# Redesigning a minibinder against a bacterial glyoxalase-family protein

The target is a bacterial glyoxalase/fosfomycin resistance/dioxygenase domain-containing protein, possibly just one domain of it.

Target sequence: MAAINPYLNFDGNTEEVFNFYKSVFGGEFEMVSRFDTMPEEYWPDQSEINKIMHISLPIGGGSFLMDSDRPACYGPVNKGDHAYIAIKADSEEEATKLFNGLSAGGVVTMPLAKAFWGDFFGMFNDKFGVQWMISYAYDNK

The site crosses target strands bearing Glu30, Met31, Ser33, Met53, His54, Ser56 and Phe64, and extends onto helices and loops around Phe35, Met38, Tyr42 and Tyr74. The 68-residue binder meets it mainly through its first helix.

Starting binder: SPIRELKKMIIQVYMLRMVFKNMLRIMLRNGELSPEEYEEYLNLVDEFFDAIIEELPELMDELKEEQQ

Here is the predicted structure of the unmutated complex.
Amino acid sequence: MAAINPYLNFDGNTEEVFNFYKSVFGGEFEMVSRFDTMPEEYWPDQSEINKIMHISLPIGGGSFLMDSDRPACYGPVNKGDHAYIAIKADSEEEATKLFNGLSAGGVVTMPLAKAFWGDFFGMFNDKFGVQWMISYAYDNK
Amino acid sequence: SPIRELKKMIIQVYMLRMVFKNMLRIMLRNGELSPEEYEEYLNLVDEFFDAIIEELPELMDELKEEQQ
Repeated sequence: MAAINPYLNFDGNTEEVFNFYKSVFGGEFEMVSRFDTMPEEYWPDQSEINKIMHISLPIGGGSFLMDSDRPACYGPVNKGDHAYIAIKADSEEEATKLFNGLSAGGVVTMPLAKAFWGDFFGMFNDKFGVQWMISYAYDNK
Repeated sequence: SPIRELKKMIIQVYMLRMVFKNMLRIMLRNGELSPEEYEEYLNLVDEFFDAIIEELPELMDELKEEQQ
């Protein structure tokens, strides 16, 4: 069975974003590296050397969130509205904790509730513009 | 410019090394690698990227000489 681990990009605020995710998911970062680990002659702009080159946060179930600050030389991030990260929670309690935590300061687009197909389901954009779906499947057959 | 494009590629190489290292961490955490296998593969990743990185100064010097 295939698994996925979302990899995000931001325009320089990855550390703020991932501190927020850590506050909701808990745990510790698995990796944190910054552009200043490159040889100085290859650094991007001097203002970028302390930005995040790679960060990862285990979020449960063997999955990780990952991210990089996009170097300015690659152009700005286009956030768009065409993609969602869907979390399959293990309980109503976990679904509620993640929904309430991640949606804080964002925009709820579908309140967390039992949907017509039977799952406990909700949708929102978090305060950094990432789009999420949270679901918990009751007794599946 | 060729020099600017090479620098962009160099940044990408360093970023990819971290992605590969994180993939090994995922495999270790998920029980797909033993700690011994993790350390072995981590060394192979570093050897691979070190080999690429060792060629960069010469390539950069060649590009600078072409712009004299």

All structures and changes in binding described here are computed, not measured. Each mutant is made from the baseline, the best design so far. Below, residues belong to the binder unless labelled as the target's.

## 1. Positions 29 and 57

According to the prediction, Arg29 to Tyr with Pro57 to Gly makes the binder better at holding the target. Position 29 gives up a salt bridge to target Glu30 and lays its ring against target Pro58, Gly62 and Phe64, a largely nonpolar patch. Asn22 also gains a hydrogen bond to target His54. Position 57, in the second helix, only grazes target Tyr42 either way. Neither change can be credited alone, and both enter the baseline.

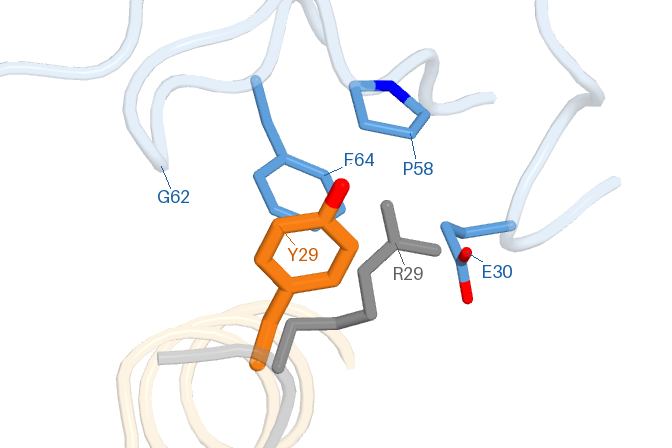
Arg29 (gray) to Tyr (orange), with target Glu30, Pro58, Gly62 and Phe64 in blue. Only one of the repeated predictions is pictured each time, with dashes for its possible hydrogen bonds; the description keeps to bonds found in a majority of the models.

## 2. Positions 7 and 15

The mutant with Lys7 to Ile and Met15 to Glu is predicted to be a far worse binder than the baseline. Position 7 loses its hydrogen bond to the backbone of target Trp43. Glu15 stays against target Phe35 and Met53 but leaves Pro71, and burying a charge among these hydrophobic residues is probably costly. Both changes are dropped.

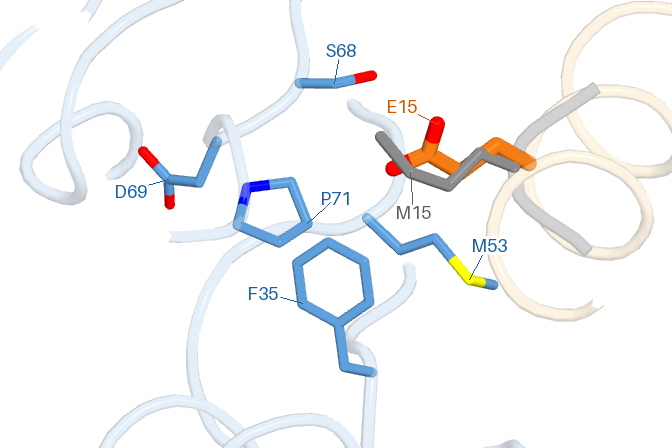
Met15 to Glu, near target Phe35, Met53 and Pro71.

## 3. Positions 22 and 26

For Asn22 to Met with Ile26 to Leu, the computed call is worse binding. Met22 packs broadly on the strands but loses asparagine's hydrogen bonds to target His54 and Ser56. Leu26 keeps target Phe64 while losing Asn5 and Met66. Nonpolar packing may be a poor substitute for those bonds, and the baseline stands.

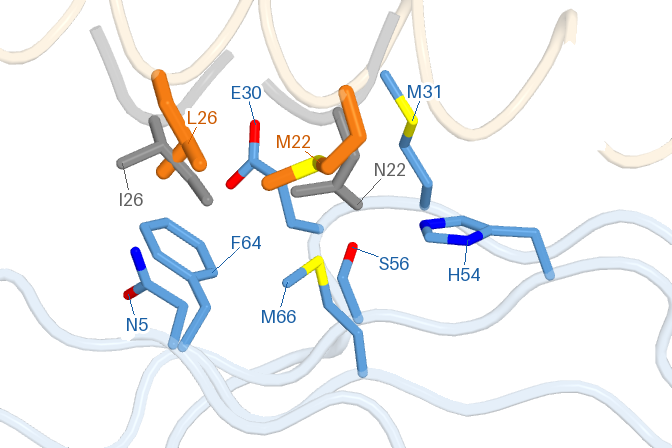
Asn22 to Met and Ile26 to Leu, with target His54, Ser56, Phe64 and Met66.

## 4. Positions 22, 25 and 30

Set against the baseline, the mutant with Asn22 to His, Arg25 to Tyr and Asn30 to Pro is a much weaker predicted binder. His22 still bonds to target Ser56, but not His54. Tyr25 trades a salt bridge with target Glu30 for a hydrogen bond. Pro30 loses the bond to the backbone of target Gly62 and may distort the helix end. None is kept.

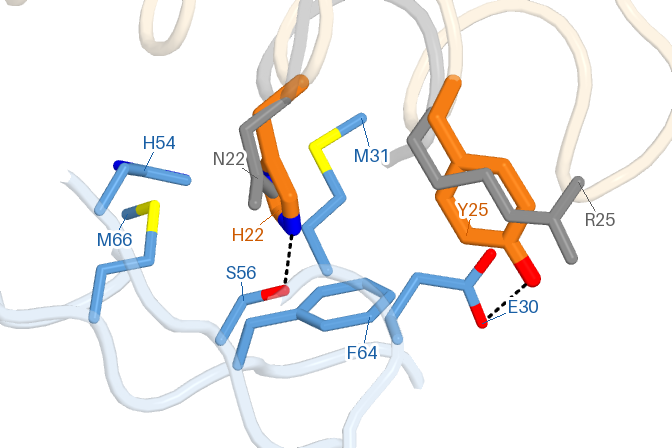
Asn22 to His and Arg25 to Tyr, with target Glu30, His54, Ser56 and Phe64.

## 5. Positions 10 and 57

With Ile10 to Lys and Gly57 to Gln, predicted binding goes down sharply. Ile10 rests on target Tyr42 in the baseline, and a charged side chain may suit that spot poorly. The mutant cannot be placed reliably on the target, so its contacts are unknown. It is discarded.

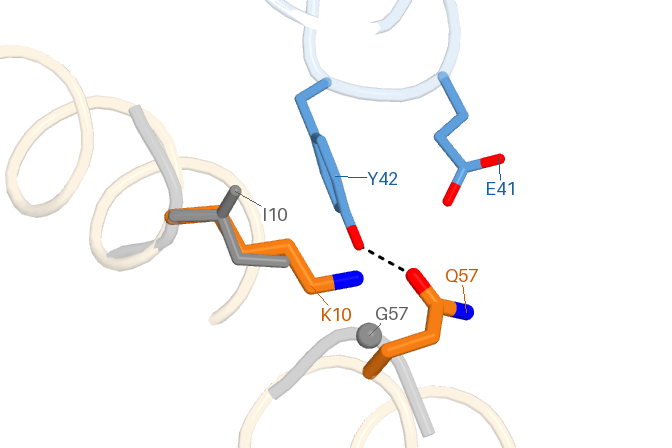
Ile10 to Lys and Gly57 to Gln, with target Glu41 and Tyr42.

## 6. Positions 14 and 30

Relative to the baseline, Tyr14 to Arg with Asn30 to Leu is expected to bind far worse. The changes remove a ring lying on target Met38 and Pro39 and an amide bonded to target Gly62. Either loss could matter, but the new complex is too uncertain to interpret. Neither change stays.

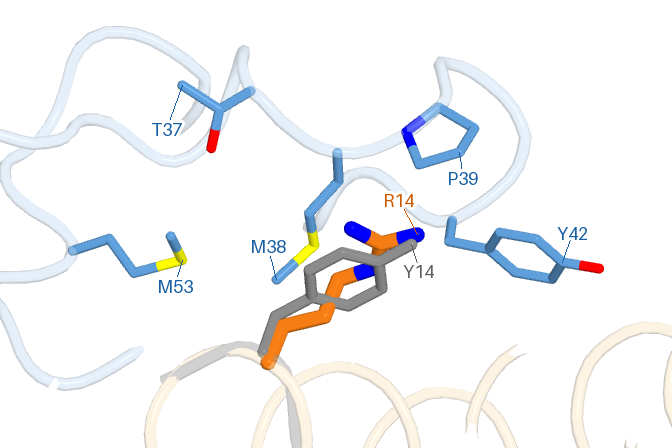
Tyr14 to Arg, near target Met38, Pro39 and Tyr42.

## 7. Positions 7, 12 and 25

By the prediction, Lys7 to Pro, Gln12 to Arg and Arg25 to Phe leave the binder about as good at holding the target. Pro7 lets go of target Tyr42 and Trp43, while Arg12 gains a backbone hydrogen bond with target Tyr74. Phe25 replaces a salt bridge with packing on target Glu30 and Phe64. Gains may offset losses, or the lost bonds may matter little. The baseline is unchanged.

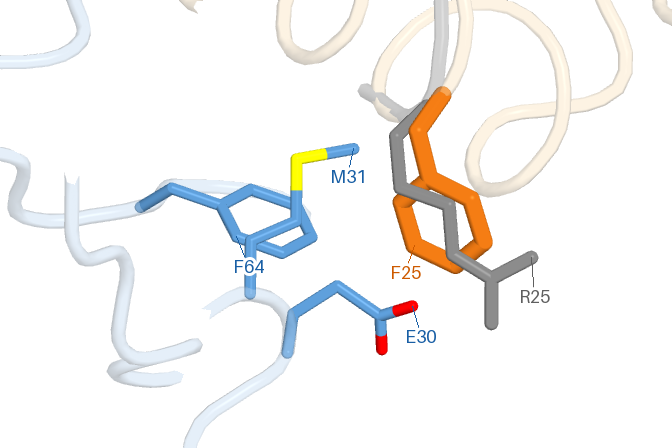
Arg25 to Phe, beside target Glu30, Met31 and Phe64.

## 8. Positions 11 and 29

The mutant with Ile11 to Asn and Tyr29 to Asn is modelled as a far worse binder than the baseline and is set aside. Ile11 normally sits against target Met38 and Pro44, and Tyr29 against target Pro58 and Phe64. Small polar amides probably cover these surfaces badly, though no dependable bound structure emerges to confirm it.

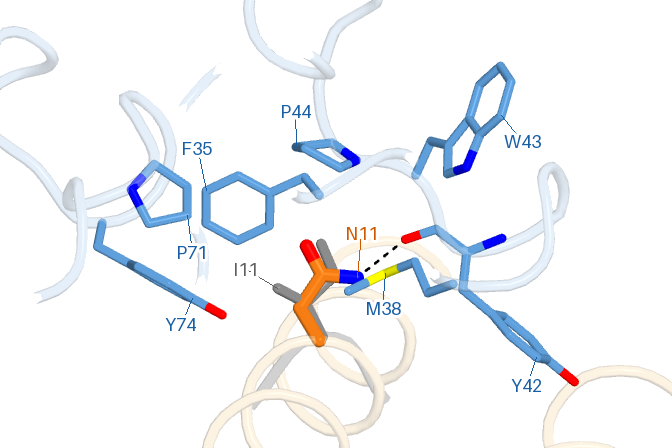
Ile11 to Asn, with target Phe35, Met38, Pro44 and Tyr74.

## 9. Positions 11 and 29

For Ile11 to Trp with Tyr29 to Val, the predicted call is no real difference. Trp11 leaves target Pro44 and spreads over Phe35, Met38, Pro71 and Tyr74, while Met15 loses target Phe35 and Pro71. Val29 makes no lasting contact. The larger hydrophobic surface at 11 may compensate for these losses. Neither change is adopted.

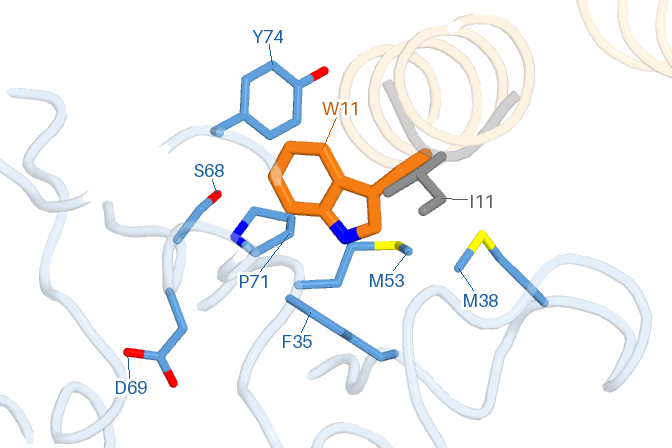
Ile11 to Trp, among target Phe35, Met38, Pro71 and Tyr74.

## 10. Positions 7, 14 and 29

Compared with the baseline, the mutant with Lys7 to Glu, Tyr14 to Ile and Tyr29 to Ile is a much weaker predicted binder. Its placement is unreliable, and it is dropped. Mutants 7 and 9 lose the contacts of Lys7 and Tyr29, respectively, without net harm, so suspicion falls on removing the Tyr14 ring from target Met38 and Pro39, though that change is not isolated.

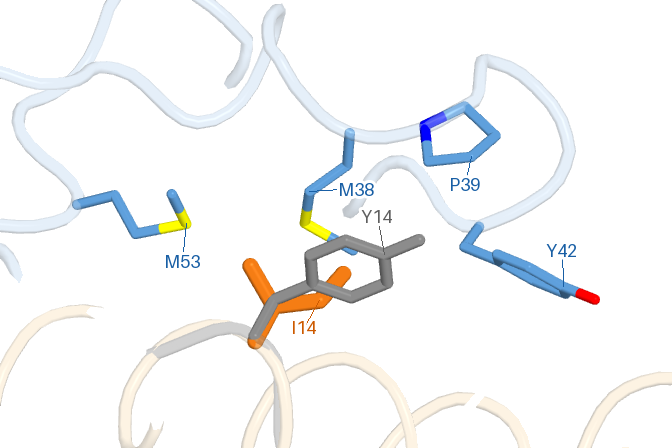
Tyr14 to Ile, laid onto the earlier design's pose, near target Met38 and Pro39.

## 11. Positions 8 and 10

With Lys8 to Ala and Ile10 to Thr, computed binding goes down. Ala8 retains the packing on target Cys73 and Tyr74 and the backbone hydrogen bond, and Thr10 still meets target Tyr42. The contacts do not explain the decline, although smaller side chains may bury less surface. The baseline stays.

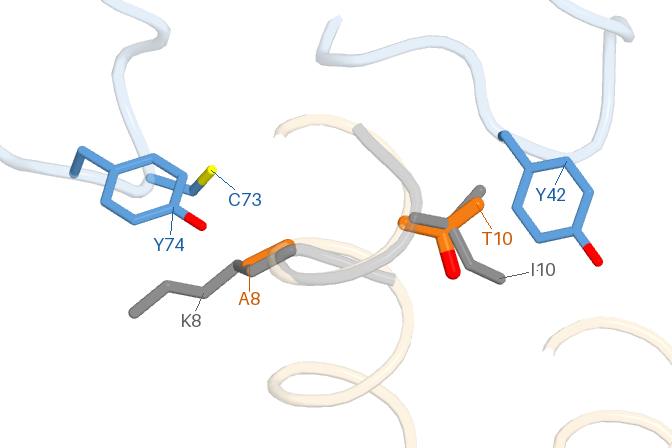
Lys8 to Ala and Ile10 to Thr, with target Tyr42, Cys73 and Tyr74.

## 12. Positions 29 and 57

Relative to the baseline, Tyr29 to Trp with Gly57 to Val is expected to bind about the same. Trp29 keeps target Pro58 and Phe64 and exchanges Gly62 for Glu30, suggesting that either ring serves here. Val57 packs against target Tyr42, with no net benefit evident. Neither is carried forward.

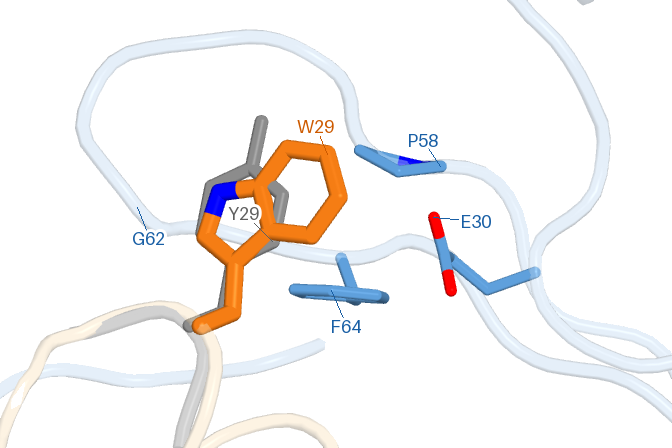
Tyr29 to Trp, with target Glu30, Pro58, Gly62 and Phe64.

## 13. Positions 18 and 32

According to the prediction, Met18 to Glu with Glu32 to Tyr improves the binder's hold on the target. Glu18 preserves the packing on target Met53 and His54, adds Met31, and hydrogen-bonds to target Ser33. Loop position 32 has no stable contact before or after, so the carboxylate meeting a hydroxyl is the likelier cause. Both changes join the baseline.

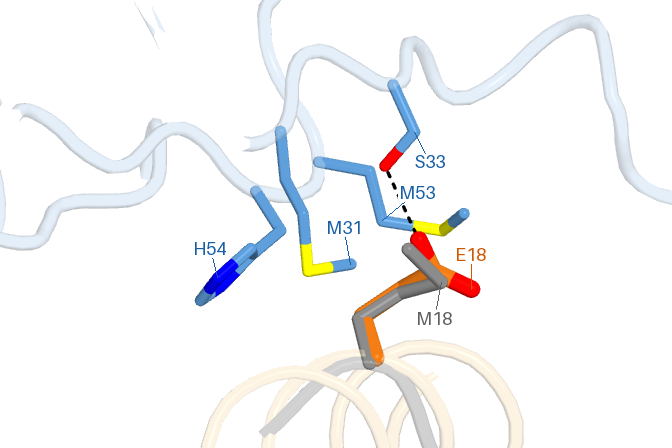
Met18 to Glu, with target Met31, Ser33, Met53 and His54.

## 14. Positions 21, 22 and 61

The mutant with Lys21 to Ile, Asn22 to Asp and Asp61 to Arg is predicted to be a better binder than the baseline. Ile21 settles on target Met31, which lysine only brushes. Asp22 loses target Met66 but keeps the hydrogen bonds to His54 and Ser56, which its charge may strengthen. Arg61 skims target Glu41 and Tyr42, and Met60 now packs on that tyrosine. All three changes are kept, their separate contributions unknown.

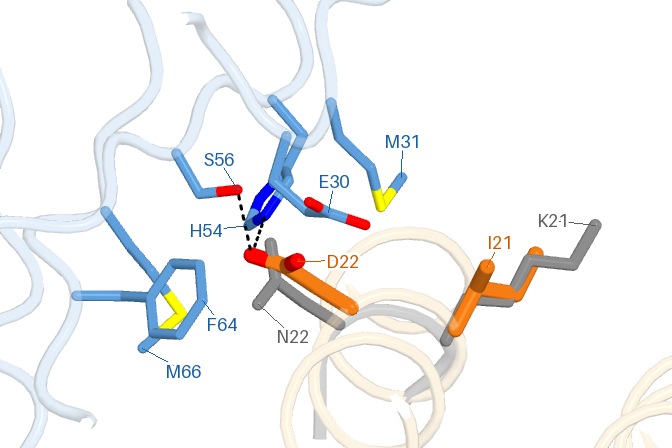
Asn22 to Asp and Lys21 to Ile, with target Met31, His54 and Ser56.

## 15. Positions 7, 15 and 18

For Lys7 to Arg, Met15 to Arg and Glu18 to Arg, the computed call is worse binding. Arg7 loses the bond to target Trp43, and Arg18 the bond to target Ser33. Arg15 gains one to target Tyr7 but abandons Phe35 and Pro71, again suggesting that charge fits poorly at 15. The mutant is dropped.

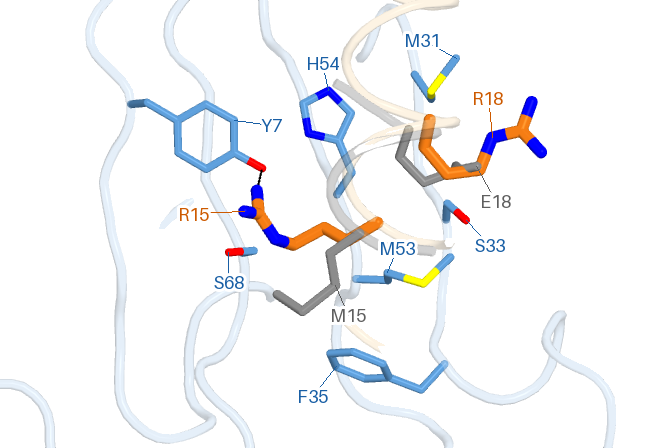
Glu18 to Arg and Met15 to Arg, with target Tyr7, Ser33, Phe35 and Met53.

## 16. Positions 19 and 67

Set against the baseline, the mutant with Val19 to Leu and Gln67 to Met is predicted to be a roughly equivalent binder. Leu19 keeps target Tyr7 and also reaches His54 and Met66, while position 67 stays off the interface. The extra packing brings no evident gain, and neither change is retained.

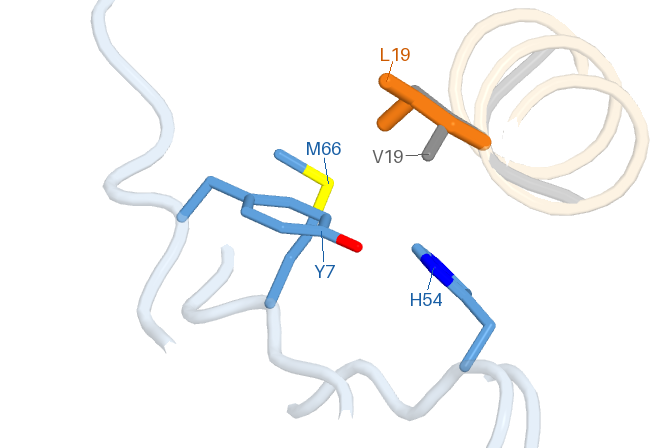
Val19 to Leu, with target Tyr7, His54 and Met66.

## The resulting design

The best design is mutant 14, which has a confidently modelled interface and is predicted to bind far better than the start. It carries Met18 to Glu, Lys21 to Ile, Asn22 to Asp, Arg29 to Tyr, Glu32 to Tyr, Pro57 to Gly and Asp61 to Arg.

Final binder: SPIRELKKMIIQVYMLREVFIDMLRIMLYNGYLSPEEYEEYLNLVDEFFDAIIEELGELMRELKEEQQ

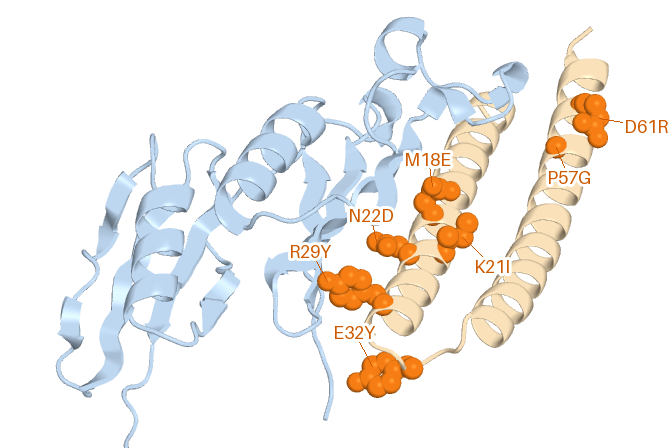
The final complex, with the target pale blue, the binder pale orange and side chains that differ from the start as orange spheres.

## What this target wants

Every mutant combines changes, so preferences at single positions are inferences. Early in the first helix, the predictions favor substantial hydrophobic or aromatic side chains: Ile10 on target Tyr42, Ile11 and Tyr14 around target Met38, and Met15 on target Phe35, Met53 and Pro71.

Over the strands they favor hydrogen-bond acceptors, with Glu18 reaching target Ser33 and a compact Asp22 bridging target His54 and Ser56. Nonpolar packing lies alongside, from Ile21 on target Met31 and from Ile26 and an aromatic residue 29 on target Phe64. Asn30 bonds to the backbone of target Gly62 and appears worth keeping.

Positions 7, 19, 25 and 29 allow some variation in suitable combinations. The predictions disfavor mutants that put charged or small polar residues at 10, 11 or 15, remove the ring at 14, or give up the hydrogen bonds at 18, 22 or 30.